# Mutating an antibody Fv against the PksL carrier domain

The target was the carrier domain of polyketide synthase PksL from Bacillus subtilis.

Target sequence: SEAEQFVSQLIAEKINKPVEQVEKQVGYYQMGLNSSGLLEVVETISDKIGESLSPTLLFEHTTIAELSAFLAEEY

Starting Fv, numbered sequentially along each chain: VH: QVQLVQSGAEVKKPGASVKVSCKAFGYTFTGYLLHWVRQAPGQGLEWVGWINTNNGETNYAQKFQGRVTMTRDTSISTAYMELSRLRSDDTAVYYCAREPQPTRRRPFKDYWGQGTMVTVSS VL: DIQMTQSPSSVSASVGDRVTIACRASQSIRKYLNWYQQRPGKAPQLLIYAASNLLSGVPSRFSGSGSGTDFTLTINSLQPEDFATYYCQQYVTQTFTFGGGTKLEIK

Modelled complex:
């Protein structure tokens, strides 16, 4: 999906890996995303959709698959 | 029509445990973090922790590490907070609260349970 | 955990007054700060999120400002319903913390 591709590419950039190597069913911290990177992800998504999202979004939807499904449904 | 309904007041002795419940109505229970916040009489708000109601992950304030356990039962849309080895300064109203997560389809709003008074007295 | 310090702990004011409440974080929380109002005997209610964004239905006499570590809540032209306790709360990390509260009393 477009949401999944966007999120995958964003996460890949933050963990410095090719998007093809990003596992969509694995938790962000397990993939190597730190707290600073998590905040940057939230802010990038917020800018994209034009709304101020809470950092807690990534605690609610802990994988790329979960987050992408949420974003596609809501946006 | 979102509503969080908590279990009733409890009176406990020091050293005992208490388990407070919070039943969710009117929204997808697994879609939001659920927080527990307490307030001793005449005192301020104190965050106890949150639970991810979907996967069961928890995060607790350092003060409560080792004494608090948060769980949930998704089949009945209910969260629980258990506090062990109670002492008199645990006397407080305990609230559950849903994490606000605004979207274009969801107005920004917080929802709190009615609170559960826990009294610890010898 | 991030410490949140509110000042003053209480303030006495009259209807029509302007009141400013301060909140300081022990480290940067960027803009991720909520303000809550709690009336006696009631659960808290969220007023402001992301430091400065008023929830729908909150009167325009309320405003929030700040980023990083220093934040303020301002109430212009106090009304009788504004006499309550106000709390700041950070949500930038996996652990959450409230300020100690500011009780606003009628003079």
């Amino acid at each position: 999906s477009e949401a999944e591709q966007f999120v995958s590419q964003l996460i890949a950039e933050k963990i410095n890996k090719p998007v093809e190597q990003v596992e969509k069913q694995v938790g962000y911290y397990q993939m190597g995303l730190n707290s600073s990177g998590l905040l940057e992800v939230v802010e990038t998504i917020s800018d994209k959709i034009g709304e101020s999202l809470s950092p807690t979004l990534l605690f609610e939807h802990t994988t790329i698959a979960e987050l992408s499904a949420f974003l596609a449904e809501e946006y | 029509q979102v509503q969080l309904v908590q279990s009733g007041a409890e009176v406990k002795k020091p050293g005992a445990s208490v388990k407070v419940s919070c039943k969710a109505f009117g929204y997808t229970f697994t879609g939001y973090l659920l927080h527990w916040v307490r307030q001793a009489p005449g005192q301020g708000l104190e965050w106890v922790g949150w639970i991810n109601t979907n996967n069961g992950e928890t995060n607790y304030a350092q003060k409560f590490q080792g004494r608090v356990t948060m769980t949930r039962d998704t089949s009945i849309s209910t969260a629980y907070m258990e506090l062990s080895r109670l002492r008199s300064d645990d006397t407080a109203v305990y609230y559950c609260a849903r994490e606000p997560q605004p979207t274009r389809r969801r107005p920004f709003k917080d929802y709190w349970g009615q609170g559960t008074m826990v009294t610890v007295s010898s | 955990d991030i410490q949140m310090t509110q000042s003053p702990s209480s303030v006495s004011a009259s209807v029509g007054d302007r009141v400013t409440i301060a909140c300081r974080a022990s480290q940067s929380i960027r803009k991720y700060l909520n303000w809550y109002q709690q009336r006696p005997g009631k659960a808290p209610q969220l007023l402001i999120y992301a430091a400065s964004n008023l929830l729908s239905g909150v009167p325009s006499r309320f405003s929030g400002s700040g980023s990083g570590t220093d934040f303020t809540l301002t109430i212009n032209s106090l009304q009788p319903e504004d006499f309550a306790t106000y709390y700041c709360q950070q949500y930038v990390t996996q652990t959450f913390t409230f300020g100690g509260g500011t009780k606003l009393e009628i003079k």

All structures and binding effects described here were computed, not measured.

## Heavy G31S

Scoring heavy G31S suggested essentially unchanged binding to the target. In CDR-H1, Gly31 had grazed target Glu60 and His61, and serine grazed only Glu60. Hydrogen bonds elsewhere were both gained and lost. This peripheral position seemed to tolerate a small side chain, and the starting design was kept.

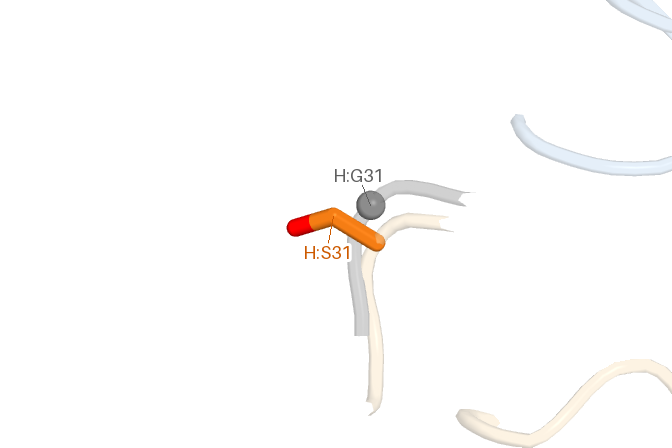
Heavy G31S, with the old residue gray and the new one orange; target residues, otherwise blue, are too distant to appear. The close-ups each come from a single predicted structure, whose polar contacts are dashed; only those that persist from model to model count as bonds in the text.

## Light R30Y and Y91T

The light R30Y and Y91T mutations were predicted to compromise affinity severely. In CDR-L1, Arg30 had formed a salt bridge with target Glu43 and rested against target Leu39, while Tyr91 in CDR-L3 had covered target Ser54 and Pro55. The candidate could not be placed reliably and was dropped. Losing either the charge or the aromatic ring could have been responsible.

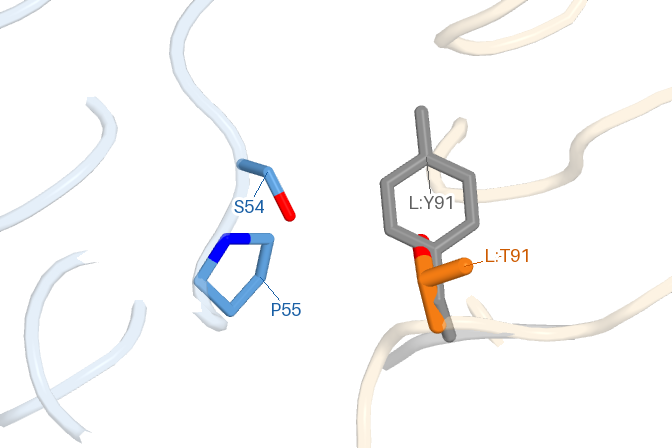
Light Y91T beside target Ser54 and Pro55.

## Light Y91Q

The sequence containing light Y91Q probably bound the modelled target more loosely. Glutamine only brushed target Ser54 and Pro55, where tyrosine had packed, and heavy Arg106 lost its salt bridge to target Glu74. A flexible amide is plausibly a poor substitute for a flat ring against proline. Tyrosine stayed.

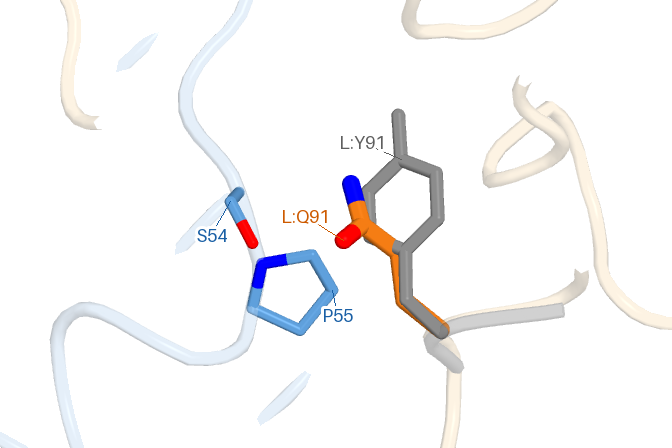
Light Y91Q beside target Ser54 and Pro55.

## Heavy L33K and W50L

Scoring heavy L33K with W50L suggested far poorer binding. Leu33 in CDR-H1 and Trp50 in CDR-H2 had both lain against target Phe59, with the leucine also contacting target Glu60. No dependable complex emerged, but adding a charge and removing a large ring may have spoiled the hydrophobic surroundings of that phenylalanine. Neither mutation was kept.

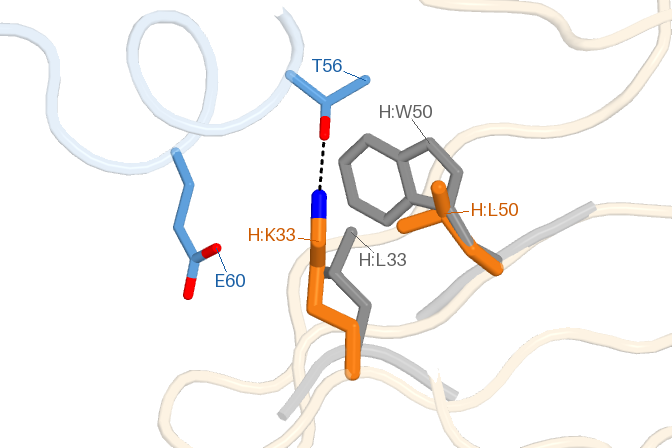
Heavy L33K and W50L near target Thr56 and Glu60, with the old binder overlaid on the new pose.

## Heavy G31S and D110G, light Q94A

Together, heavy G31S, heavy D110G and light Q94A boosted predicted affinity, and this candidate became the best design so far. Heavy Ser31 remained peripheral, position 110 in CDR-H3 had no lasting target contact before or after, and Ala94 in CDR-L3 met target Phe59 as glutamine had. The contacts did not explain the gain. G31S alone had been neutral, which hinted at the other mutations or at the combination.

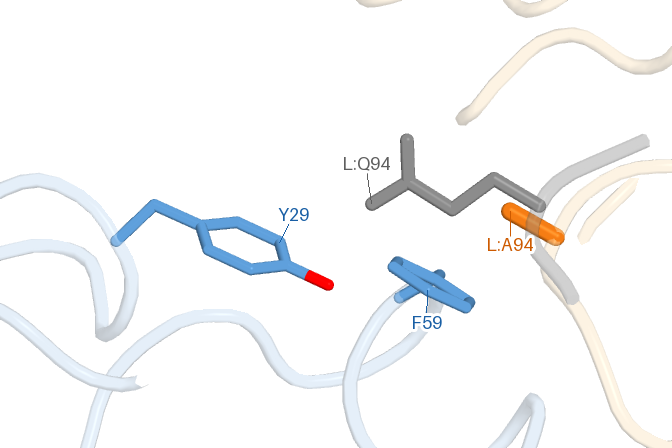
Light Q94A with target Tyr29 and Phe59.

## Heavy R104K, light Y32R and V92I

The sequence containing heavy R104K, light Y32R and light V92I was predicted to bind about as tightly as the best design so far. Heavy Lys104 preserved a backbone hydrogen bond to target Glu51. Light Tyr32 had hydrogen-bonded to target Glu43 and leaned on Pro55; arginine instead made a salt bridge to that glutamate and hydrogen bonds to target Ser46 and the Leu53 backbone.

However, light Ile92 only skimmed target Leu39, where valine had packed. The pose also shifted, and heavy-chain hydrogen bonds to target Thr56 and Glu60 disappeared. Gains and losses apparently cancelled, and the mutations were not adopted.

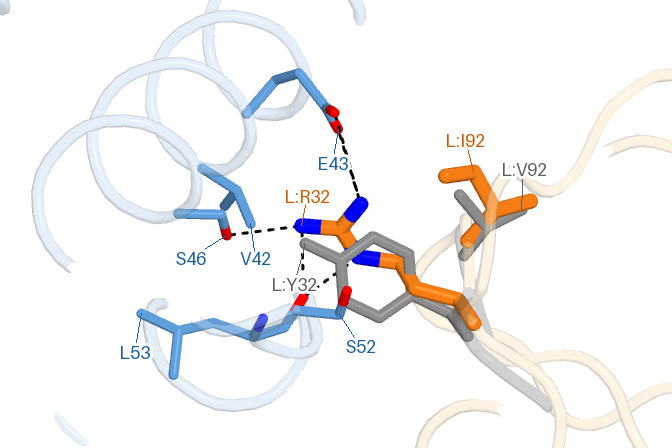
Light Y32R and V92I near target Glu43, Ser46, Ser52 and Leu53, with the old binder overlaid on the new pose.

## Heavy S31N, L33S and R106W

Scoring heavy S31N, L33S and R106W suggested poorer binding. Heavy Asn31 gained a backbone hydrogen bond to target His61 and contact with Phe70. Yet heavy Ser33 gave up leucine's packing against target Phe59 and Glu60, and Trp106 in CDR-H3 lost arginine's contact with target Glu74. These losses presumably outweighed the gains, and the candidate was set aside.

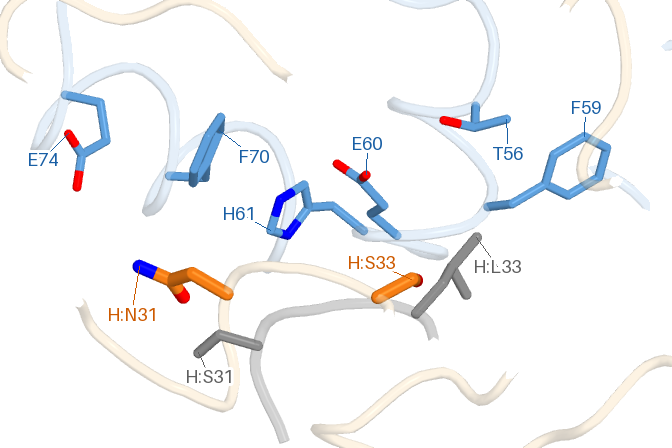
Heavy S31N and L33S among target Phe59, Glu60, His61 and Phe70.

## Heavy P102Y, light R30L and Y32W

The heavy P102Y, light R30L and light Y32W mutations probably compromised computed affinity. Heavy Tyr102 reached target Ser54, whereas proline had only grazed Ser52. Light Leu30 lost the salt bridge to target Glu43, and light Trp32 lost the hydrogen bond to it while settling against target Leu53 and Pro55. New packing seemed not to repay the loss of the glutamate's polar partners, so nothing was carried forward.

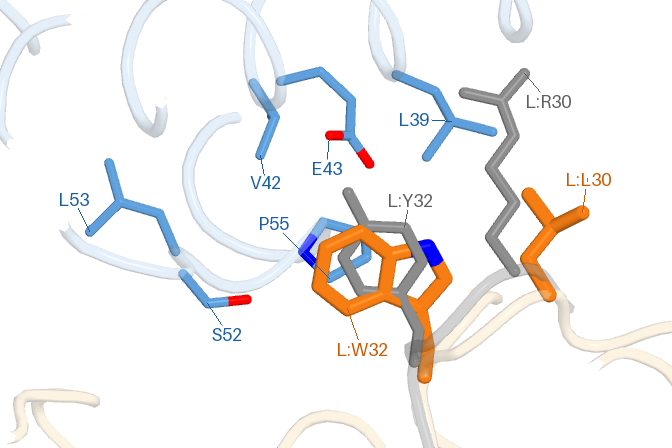
Light Y32W and R30L near target Leu39, Glu43, Leu53 and Pro55.

## Heavy L33R and R106K

The sequence containing heavy L33R and R106K was expected to bind more loosely. Heavy Arg33 retained leucine's contacts and added a hydrogen bond to target Thr56, but heavy Lys106 no longer held target Glu74. Heavy Gln101 also lost its hydrogen bond to target Glu60, and light Phe96 left target Thr56. The long arginine may have disturbed its neighbours, although either mutation could have caused the decline. Both were discarded.

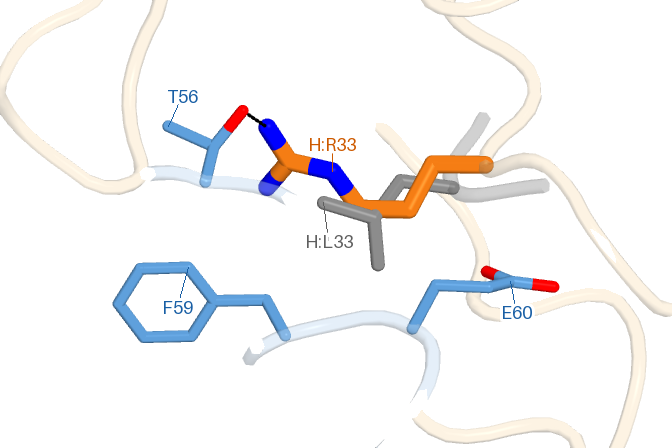
Heavy L33R with target Thr56, Phe59 and Glu60.

## Heavy Y32K and T103D, light Y32R

Scoring heavy Y32K and T103D with light Y32R suggested much poorer binding. Heavy Tyr32 had sat at the edge of target Glu60, and heavy Thr103 near target Glu51 and Tyr75. The new arrangement was too uncertain to interpret. Because light Y32R had been tolerated in other company, suspicion fell on the heavy mutations, perhaps on an aspartate facing an acidic surface. The candidate was dropped.

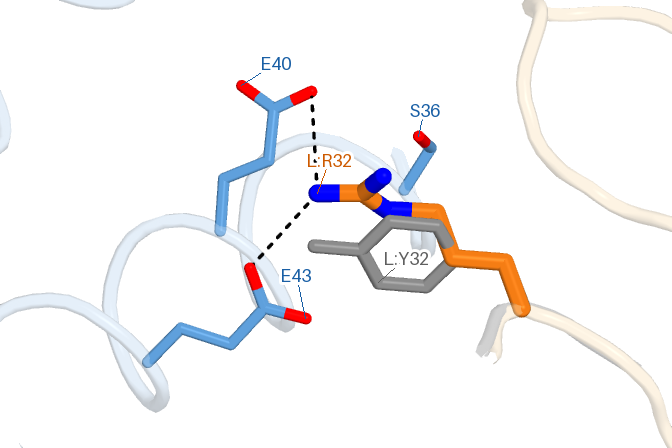
Light Y32R near target Ser36, Glu40 and Glu43, with the old binder overlaid on the new pose.

## Heavy N55M, light A94F

The heavy N55M and light A94F mutations lowered predicted affinity. In CDR-H2, Met55 lost asparagine's faint contact with target Thr62. Light Phe94 extended beyond target Phe59 to Ser35, Pro55 and Thr56, and heavy Arg105 gained a salt bridge to target Glu73. The contacts did not account for the decline, a reminder that more contact need not mean a better fit. Neither mutation was retained.

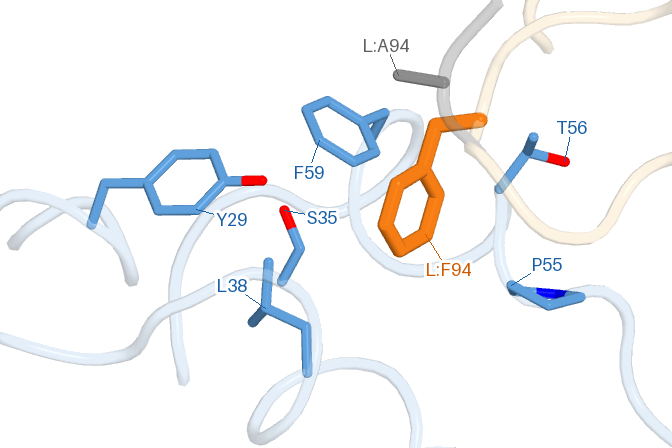
Light A94F among target Ser35, Pro55, Thr56 and Phe59.

## Heavy R106H, light V92K

The sequence containing heavy R106H and light V92K was predicted to bind far more loosely. Heavy Arg106 had contacted target Glu74, and light Val92 had nestled against target Leu39. With no trustworthy pose, the cause remained open: either less positive charge near the glutamate or a new charge beside the leucine was plausible. The best design so far stood.

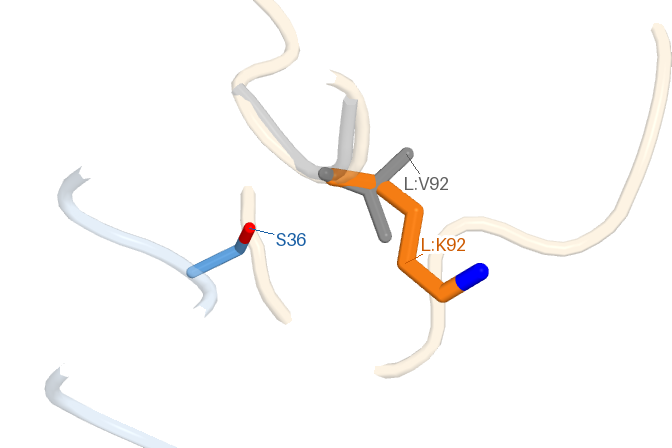
Light V92K near target Ser36, with the old binder overlaid on the new pose.

## Light V92W

Scoring light V92W suggested far poorer binding, and the candidate found no convincing placement. This time the effect belonged to one position. Valine had fitted against target Leu39, and isoleucine had been tolerated alongside other mutations, so the space seemed to suit a modest aliphatic group better than a bulky indole. Valine stayed.

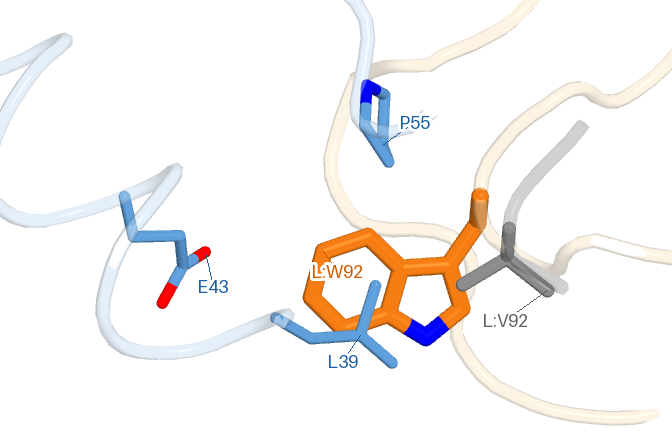
Light V92W with target Leu39, Glu43 and Pro55.

## Heavy T103S and R105K

The heavy T103S and R105K mutations boosted predicted affinity, and both entered the best design so far. These CDR-H3 positions had made only glancing contacts. Now heavy Ser103 hydrogen-bonded to target Glu74 and, through its backbone, to Tyr75, while heavy Lys105 lay against the same glutamate. Heavy Pro102 and Arg104 gained contacts too. Smaller side chains may have let the loop settle closer, though neither mutation was tested alone.

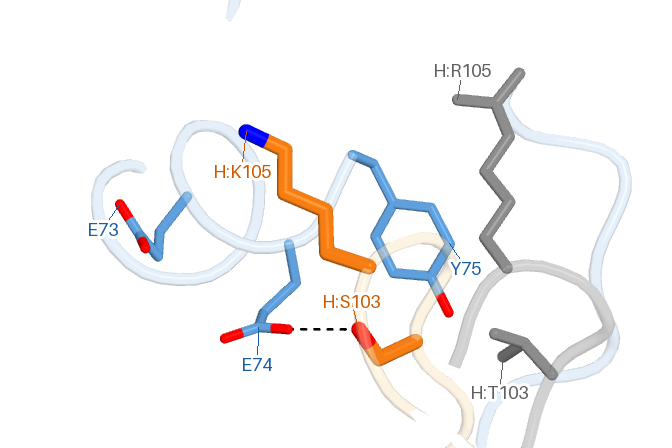
Heavy T103S and R105K near target Glu73, Glu74 and Tyr75, with the old binder overlaid on the new pose.

## Light Y91L

The sequence containing light Y91L was modelled as binding much more loosely. Leucine scarcely reached target Ser54 and Pro55, and heavy-chain hydrogen bonds to target Glu60 and Glu66 were lost. Since neither glutamine nor leucine reproduced tyrosine's packing, the ring's shape seemed to matter beyond simple hydrophobicity. Tyrosine was retained.

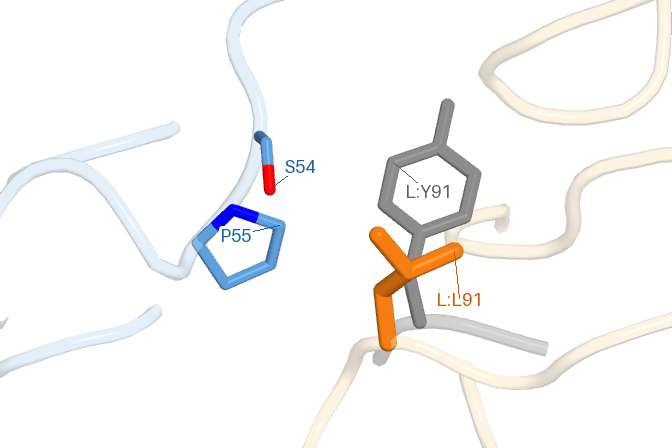
Light Y91L beside target Ser54 and Pro55.

## Heavy E99S

Scoring heavy E99S suggested slightly better binding, making this the best design so far. In CDR-H3, Glu99 had hydrogen-bonded to target Ser54 and Thr56 but held its negative charge close to target Glu60. Serine bonded to both Thr56 and Glu60 of the target. Relief of repulsion likely helped, perhaps partly offset by losses such as the backbone hydrogen bond from heavy Leu33 to target Glu60.

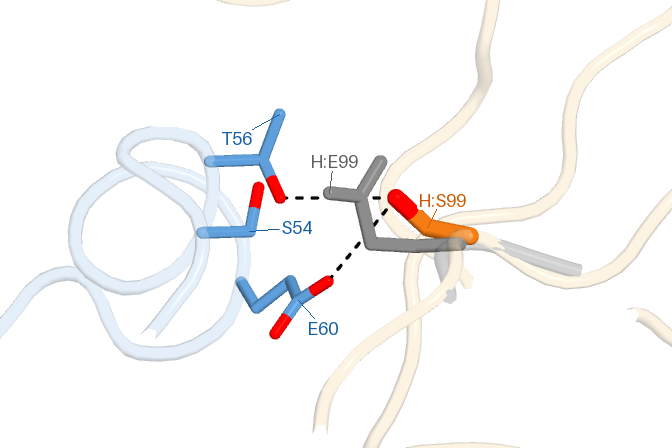
Heavy E99S with target Ser54, Thr56 and Glu60.

## Heavy N55T

The heavy N55T mutation slightly compromised predicted affinity and was not kept. Threonine, like asparagine, only brushed target Thr62. Elsewhere, light Tyr49 gained packing with target Glu51 while light Tyr32 lost packing with target Glu43, an exchange that offered no clear explanation.

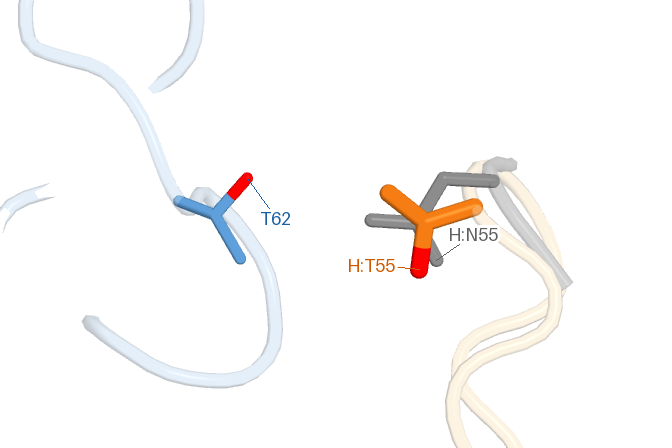
Heavy N55T beside target Thr62.

## The resulting design and what the target wants

The best design overall carried heavy G31S, E99S, T103S, R105K and D110G with light Q94A. It was predicted to bind far better than the start, with moderate confidence in the modelled interface.

Final Fv: VH: QVQLVQSGAEVKKPGASVKVSCKAFGYTFTSYLLHWVRQAPGQGLEWVGWINTNNGETNYAQKFQGRVTMTRDTSISTAYMELSRLRSDDTAVYYCARSPQPSRKRPFKGYWGQGTMVTVSS VL: DIQMTQSPSSVSASVGDRVTIACRASQSIRKYLNWYQQRPGKAPQLLIYAASNLLSGVPSRFSGSGSGTDFTLTINSLQPEDFATYYCQQYVTATFTFGGGTKLEIK

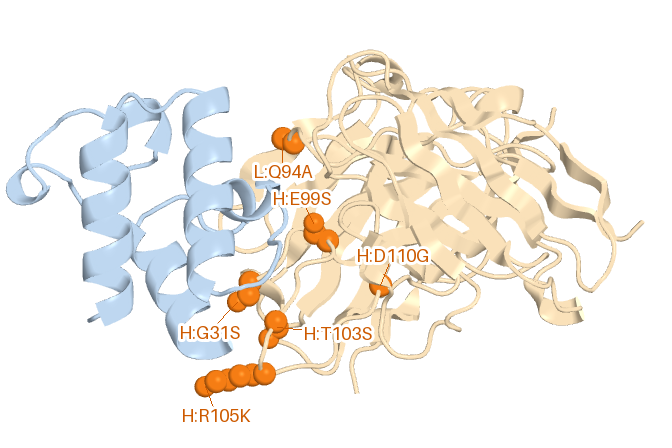
The final complex, with the target pale blue, the binder pale orange and side chains that differ from the start as orange spheres.

The predictions favored hydrophobic cover for target Pro55 and Phe59. Light Tyr91 and Tyr32 met the proline, while heavy Leu33, heavy Trp50 and the small light Ala94 surrounded the phenylalanine. Target Glu43 appeared best served by positive or hydrogen-bonding partners, supplied by light Arg30 and Tyr32.

In CDR-H3, they favored small hydroxyl groups and basic side chains facing the target's acids. Heavy Ser99, alongside Gln101, bonded to target Glu60, while heavy Ser103, Lys105 and Arg106 gathered around target Glu74, the arginine also reaching Glu73. Every candidate that replaced heavy Leu33 or Arg106 fared worse, though always with other mutations present.

The predictions argued against a negative charge beside target Glu60, against bulk or possibly charge at light position 92, and against giving up the aromatic ring at light position 91.